Fitting a minibinder to an acidic patch on a ferritin Dps family protein

A surface crowded with carboxylates is awkward to cover, because each one gives up some of its water when a partner arrives. This site, on a ferritin Dps family protein from unclassified Candidatus Dependentiae, mixed several such groups with exposed hydrophobic side chains. All structures and binding effects described here were computed by a prediction model, not measured in a laboratory.

Target sequence: MNLLEGIIMIKNKTLEIVDIDVKLLIDKLTTAFADEWMAAYQYWLGAKLARGPLRSEIAAELMVHYEEEISHATLLADRILQLGGDLRMFPHDWKRFGSCDYDAITNVQMLSVLQENLKGEQCAIAFYNDLLKMVQGKDFATQAIIMKILSDEIEHEQDIIQFLEDISA

Starting 85-residue minibinder: MSDASRELVELFRGAADRARHRINRHLLRYRADRLEAIASEPGGRISPDDLEAVLFLAQVVRGDVEGGDAFVARSQELVRRIRAE

This is the structural model for those sequences.
Amino acid sequence: MNLLEGIIMIKNKTLEIVDIDVKLLIDKLTTAFADEWMAAYQYWLGAKLARGPLRSEIAAELMVHYEEEISHATLLADRILQLGGDLRMFPHDWKRFGSCDYDAITNVQMLSVLQENLKGEQCAIAFYNDLLKMVQGKDFATQAIIMKILSDEIEHEQDIIQFLEDISA
Amino acid sequence: MSDASRELVELFRGAADRARHRINRHLLRYRADRLEAIASEPGGRISPDDLEAVLFLAQVVRGDVEGGDAFVARSQELVRRIRAE
């Protein structure tokens, strides 16, 4: 028996405790990973381009959201790799693999930037809610990751909605 | 740092403690920290754009901050004092 055959025979408890089609799970996590990078880029670009009377404060807040999206991408990447997934994805693949639209920022006024960010957060909330339902009770490790991310995206949506309501009052 | 500038920084930090929405607490604290950084530099002057942002942010968060009307009025007074410097 050669070394590669011996390695292939090694028991993998991490995979044994996953009660869902691992290939399907990896595909969903990969979709989420692509969406997180597109969201991070949109936040980062919005922070650089936003105009308006509170642009400094808003740019700082968008950078906080950007850093949280990068943290989400990291959690997803680590989980994909733990499940035996292939993470060879490049920026030009993001739109093809993602499920949410992160269109170019064409209006740099801070309210328009925030409205685009809000659309992205609402899409992410819907995606993660569906993914959580898919894995709940079937893959506790992924369930914990998705619960964390969903909670953060809900908080992001709440922040944006509350600010847009306050500035409109 | 002038007395008016210090009072304005303290006013905005106090408003952040009385804001209900998380994002408004972040914006108010960011503005306070920015003002403090500028005013603490030797010869530092708070720019007209920074003072306009102070007044604009106070109006935006008025309904979210406990005592928001008094907060806006005090912000206006302190900005007038800083402009007179």

In the starting model, the binder's second helix ran past the target's Glu57, Glu61, Glu155 and Asp159, while its third helix met the target's Pro53, Leu54 and Ile167. Each trial altered the best binder so far, called the baseline, and was compared with it.

Trial 1 combined H26F, L27Y and R34K in the second helix. His26 had hydrogen-bonded to target Glu61, Leu27 had rested against target Glu57, Ile58 and Phe163, and Arg34 had grazed target Ser56. The set was predicted to be strongly deleterious, leaving no reliable bound structure. A lost hydrogen bond or crowding by tyrosine could have contributed.

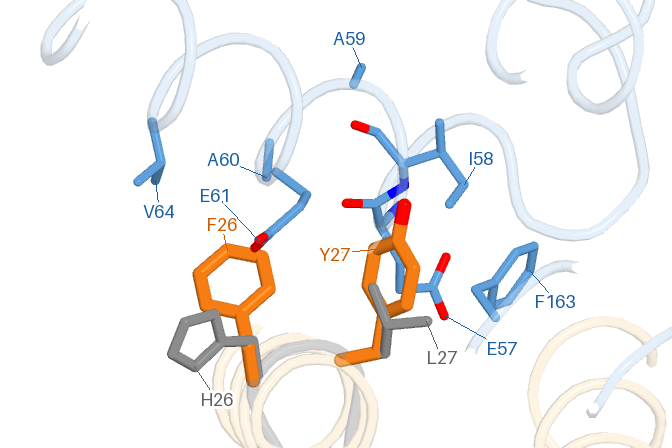
H26F and L27Y overlaid on the earlier pose near target Ile58, Glu61 and Phe163, with old side chains gray, new ones orange and target residues blue. The close-ups each come from a single predicted structure, whose polar contacts are dashed; the text goes by what most predictions agree on, which may be fewer bonds.

Trial 2 made the loop replacement H21K, where histidine had touched target Gln162 and hydrogen-bonded to target Asp166. It was predicted to be deleterious. Lysine only brushed Gln162, and binder Asn24 also lost its bond to Asp166. New contacts elsewhere apparently did not compensate, suggesting that positive charge needed the right geometry to help.

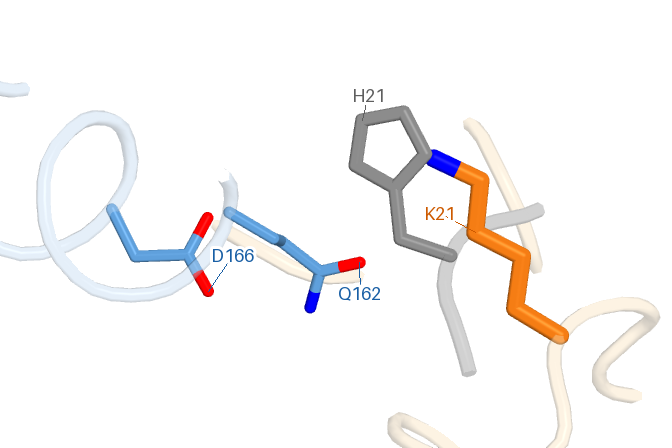
H21K beside target Gln162 and Asp166.

Trial 3 introduced Y30R in the second helix, where tyrosine had lain across target Ser56, Glu57 and Ala60. This was predicted to be beneficial and became the baseline. Arginine kept contact with Glu57 and Ala60 and added a salt bridge to target Glu61. Its long stem probably stood in for the ring while its tip supplied a complementary charge.

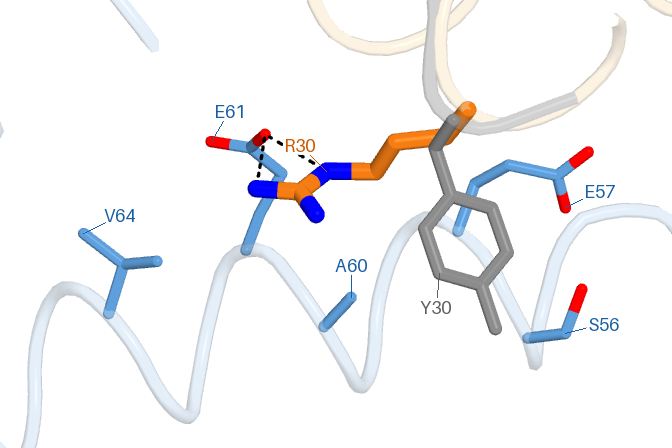
Y30R with target Ser56, Glu57, Ala60 and Glu61.

Trial 4 tested A53S in the third helix, where alanine had made glancing contact with target Pro53 and Leu54. The predicted effect was deleterious. Serine made the same light contacts, so these did not explain the result.

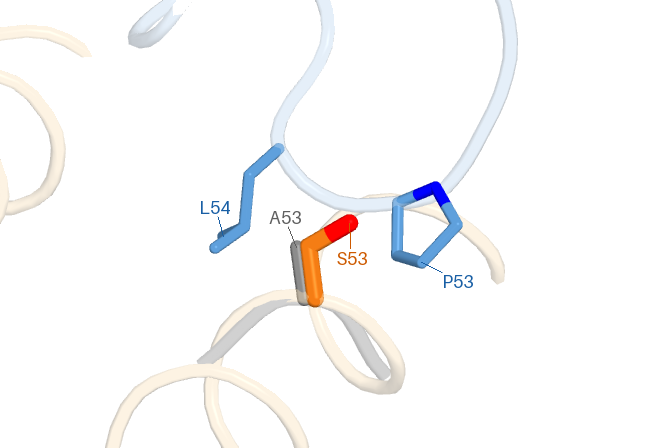
A53S beside target Pro53 and Leu54.

In trial 5, R31L replaced a second-helix arginine that had leaned on target Glu57 and formed a salt bridge with it. The replacement was predicted to be strongly deleterious, and the binder could not be placed with confidence. In this baseline, Glu57 may have been left without a positive partner.

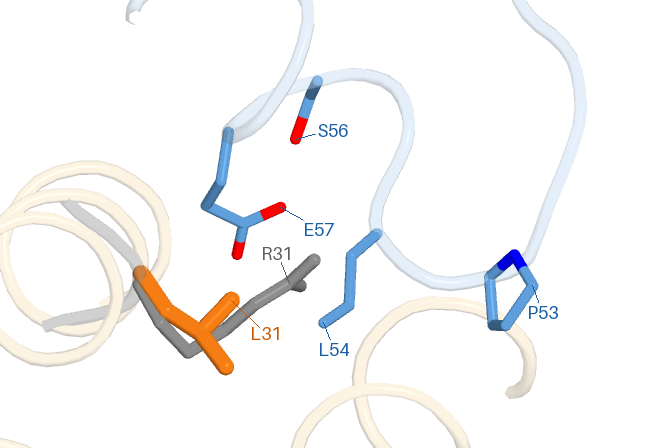
R31L overlaid on the earlier pose near target Ser56 and Glu57.

Trial 6 brought together R30D, A53V and F56L. Arg30 had paired with target Glu61, Ala53 had skimmed target Pro53 and Leu54, and third-helix Phe56 had covered those two and target Ile167. The combination was predicted to be strongly deleterious, with no dependable complex. Aspartate facing glutamates was a plausible cause, though the other replacements could also have mattered.

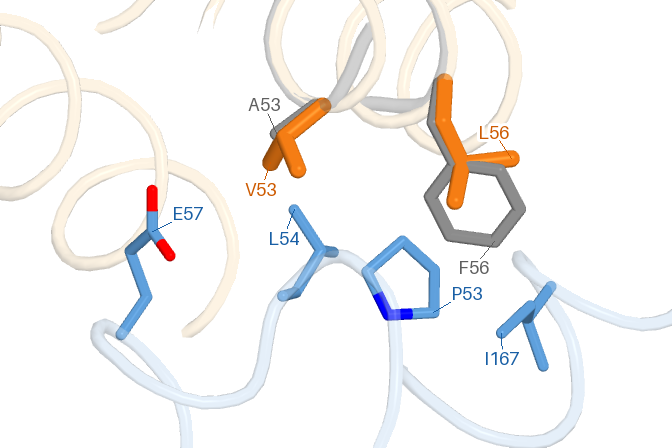
A53V and F56L overlaid on the earlier pose near target Pro53, Leu54 and Ile167.

Trial 7 combined S5A, H26R and R31L. First-helix Ser5 had no lasting target contact, His26 had hydrogen-bonded to target Glu61, and Arg31 had paired with target Glu57. Together they were predicted to be beneficial, and all three entered the baseline. Arg26 formed a salt bridge with Glu61, Leu31 lay against Glu57, and binder Arg34 now bridged to Glu57. Binder Leu27 and Phe56 also picked up contacts with target Ile58 and Met110, respectively. Arg34 taking over the charge pairing might explain why R31L was tolerated this time, but no single replacement could be credited.

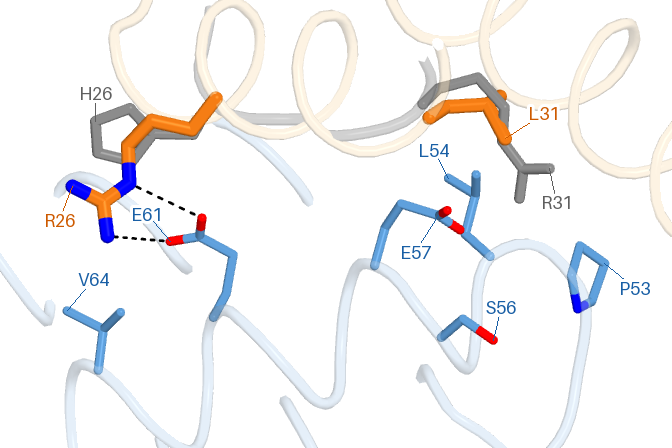
H26R and R31L with target Glu57 and Glu61.

Trial 8 made R22E, I23R and L31A along the second helix. Arg22 had formed salt bridges with target Glu155 and Asp159, Ile23 had nestled among target Glu61, Asp159 and Phe163, and Leu31 had touched target Glu57. The predicted effect was strongly deleterious, and no convincing binding mode remained. Charge repulsion and lost hydrophobic packing were both possible reasons.

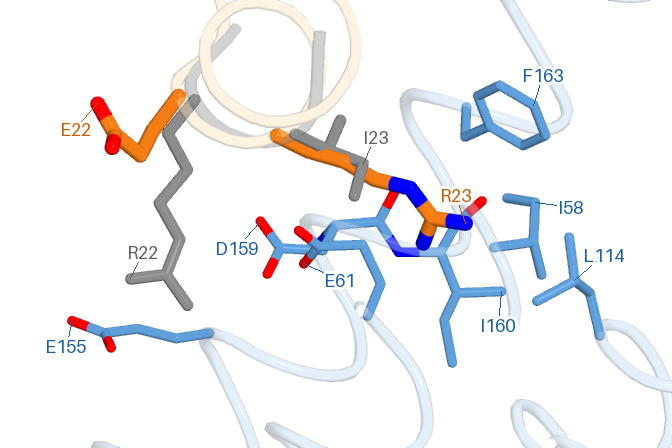
R22E and I23R overlaid on the earlier pose near target Glu155, Asp159 and Phe163.

Trial 9 tested R30H, R34V and D64Q. The arginines had paired with target Glu61 and Glu57, while third-helix Asp64 had sat near the like charge of target Asp166. This set was predicted to be strongly deleterious, leaving the binder's position uncertain. Losing the arginines probably outweighed any relief of repulsion.

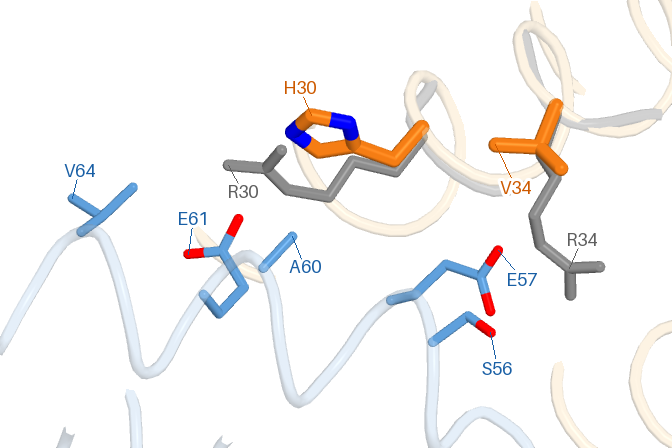
R30H and R34V overlaid on the earlier pose near target Ser56, Glu57 and Glu61.

Trial 10 restored the original tyrosine through R30Y. Arg30 had rested on target Glu57 and Ala60 while bridging to target Glu61. The reversal was predicted to be strongly deleterious and gave no reliable complex. Tyrosine had been accommodated at the start, so the binder seemed to have grown more dependent on this charge, perhaps because its Arg31 was gone.

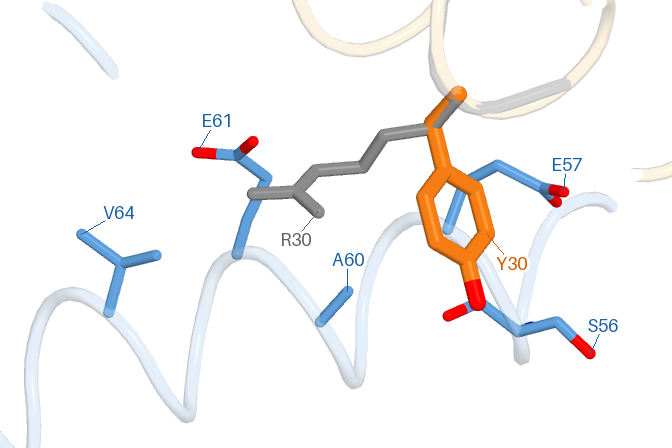
R30Y overlaid on the earlier pose near target Glu57, Ala60 and Glu61.

Trial 11 combined N24R, F56Y and V60I. Second-helix Asn24 had hydrogen-bonded to target Asp166, Phe56 had covered target Pro53, Leu54 and Met110, and third-helix Val60 had met target Phe163, Asp166 and Ile167. The trio was predicted to be deleterious. Arg24 gained a salt bridge to Asp166, but Tyr56 lost Met110, Ile60 kept only Asp166, and binder His21 lost its hydrogen bond. The new charge pair apparently could not repay those losses.

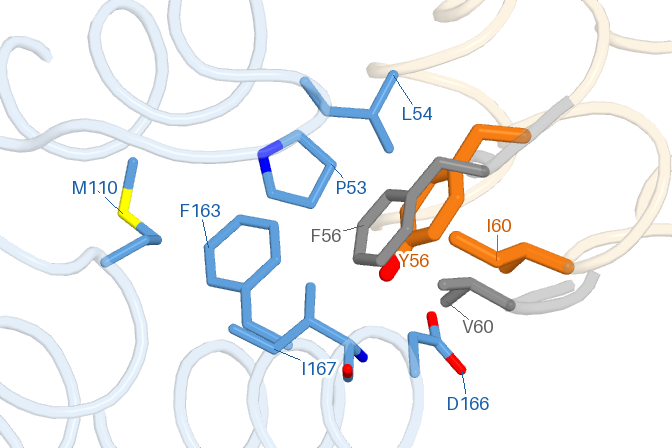
F56Y and V60I with target Pro53, Leu54, Met110, Phe163 and Ile167.

Trial 12 introduced R30P, L57R and V60A. Arg30 had bridged to target Glu61, third-helix Leu57 had touched target Leu54, and Val60 had contacted target Phe163, Asp166 and Ile167. They were predicted to be strongly deleterious, with no trustworthy placement. Proline may have distorted the helix while the other replacements eroded hydrophobic contact.

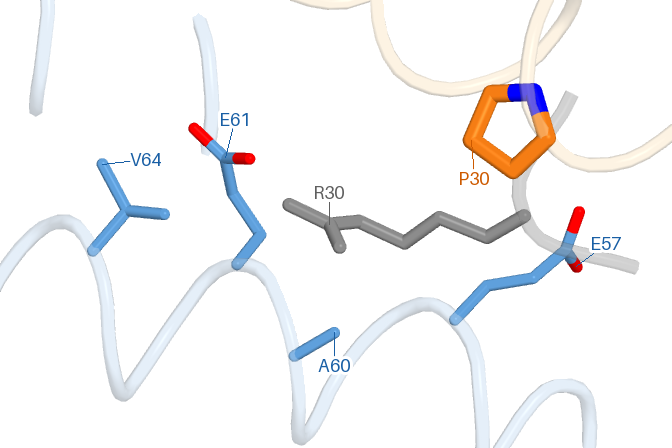
R30P near target Glu57, Ala60 and Glu61.

Trial 13 made I23L, R30K and L57F. Ile23 had met target Glu61, Asp159 and Phe163, Arg30 had paired with Glu61, and Leu57 had lain against target Leu54. The predicted effect was strongly deleterious, and no clear bound arrangement emerged. Charge and hydrophobic character were preserved, so shape probably mattered somewhere among these positions.

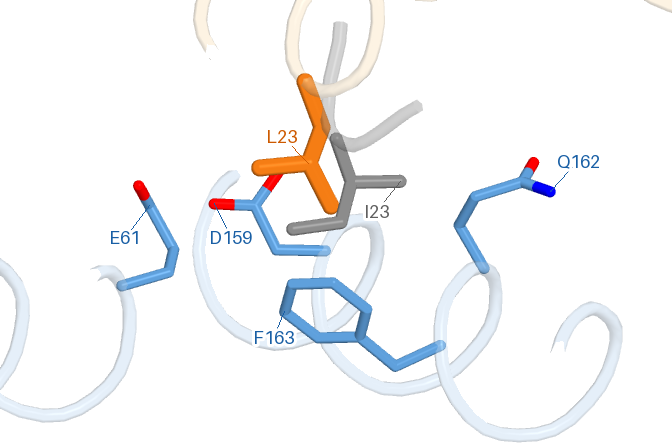
I23L near target Glu61, Asp159 and Phe163.

Trial 14 tested R22E alone, replacing the arginine paired with target Glu155 and Asp159. It was predicted to be strongly deleterious, with no credible complex. Placing another carboxylate beside those acids likely caused repulsion.

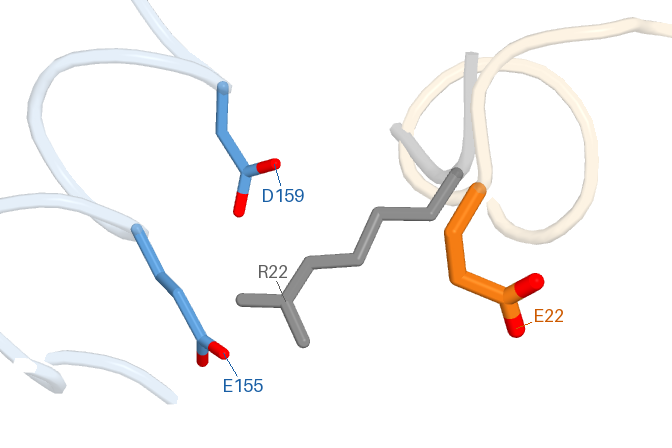
R22E overlaid on the earlier pose beside target Glu155 and Asp159.

Trial 15 combined V9I, R22K and L57A. First-helix Val9 had no persistent target contact, Arg22 had bridged target Glu155 and Asp159, and Leu57 had touched target Leu54. The set was predicted to be roughly neutral, and the baseline stayed. Neither Ile9 nor Lys22 held a steady contact, while Ala57 still reached Leu54. The salt bridges of Arg22 thus seemed dispensable here, supporting repulsion as the trouble with glutamate.

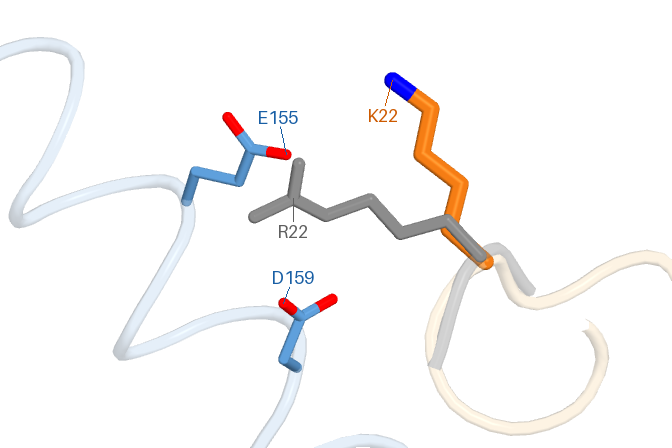
R22K beside target Glu155 and Asp159.

Trial 16 introduced R22H, L27I and R34Y. Arg22 had paired with target Glu155 and Asp159, Leu27 had fitted against target Glu57, Ile58 and Phe163, and Arg34 had bridged to Glu57. These replacements were predicted to be strongly deleterious, leaving the binding mode unresolved. Reduced positive charge or isoleucine's different branching could have been responsible.

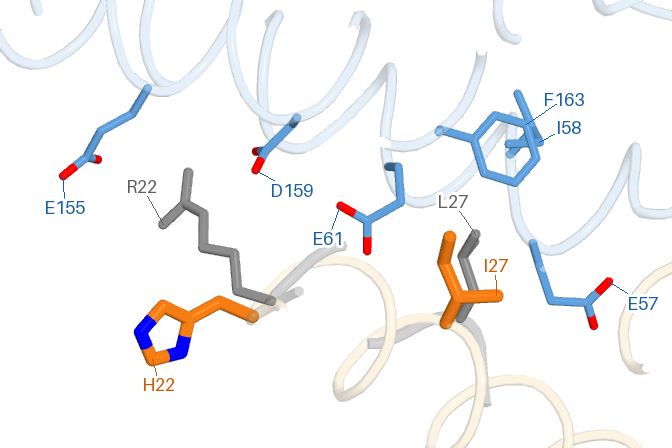
R22H and L27I overlaid on the earlier pose near target Ile58, Glu155, Asp159 and Phe163.

Trial 17 made F56N, where the ring had covered target Pro53, Leu54 and Met110. It was predicted to be strongly deleterious. Asparagine retained only Leu54, and binder Arg30, Leu31 and Arg34 lost packing around target Ser56 and Glu57, despite some new contacts elsewhere. The ring probably helped seat both helices.

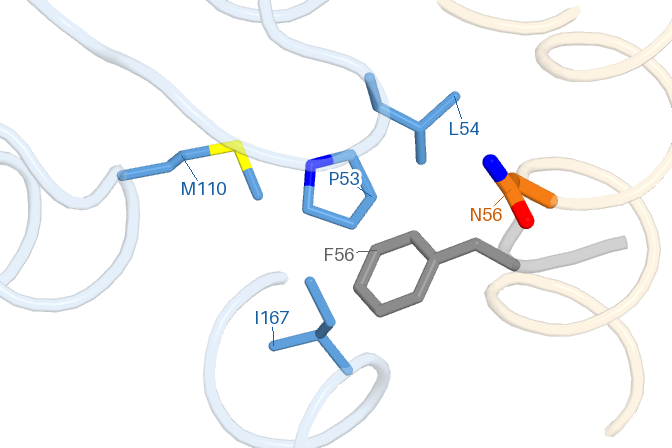
F56N with target Pro53, Leu54, Met110 and Ile167.

The best design was the one from trial 7, carrying S5A, H26R, Y30R and R31L. Together these replacements were predicted to be strongly beneficial relative to the start, and the interface was modelled with confidence.

Final sequence: MSDAARELVELFRGAADRARHRINRRLLRRLADRLEAIASEPGGRISPDDLEAVLFLAQVVRGDVEGGDAFVARSQELVRRIRAE

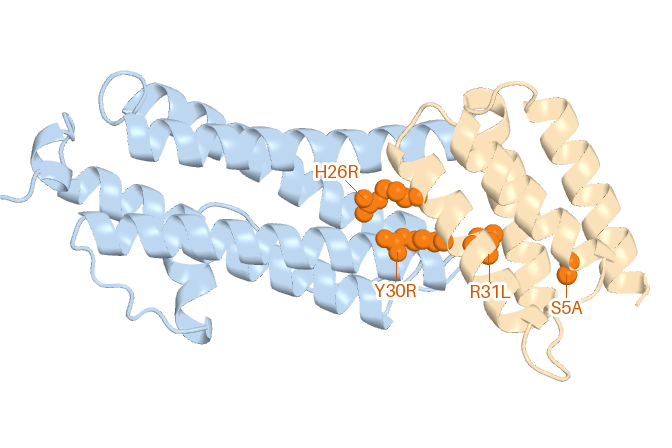
The final complex, with the target pale blue, the binder pale orange and side chains differing from the start as orange spheres.

The predictions favored a row of binder arginines, with Arg26 and Arg30 facing target Glu61 and Arg34 facing target Glu57. The evidence was clearest for Arg30, while binder Leu31 was accepted only alongside other replacements. Binder position 22 accommodated arginine or, in one combination, lysine, and position 21 favored hydrogen-bonding histidine over lysine.

They also favored hydrophobic packing beside those charges, especially binder Phe56 over target Pro53, Leu54 and Met110. Binder Ile23, Leu27 and Val60 surrounded target Phe163, although none was tested alone. The changes to avoid, by these predictions, were acids facing the target's carboxylates, a small polar residue at binder position 56, serine at binder position 53, and new charges gained at the expense of existing packing or hydrogen bonds.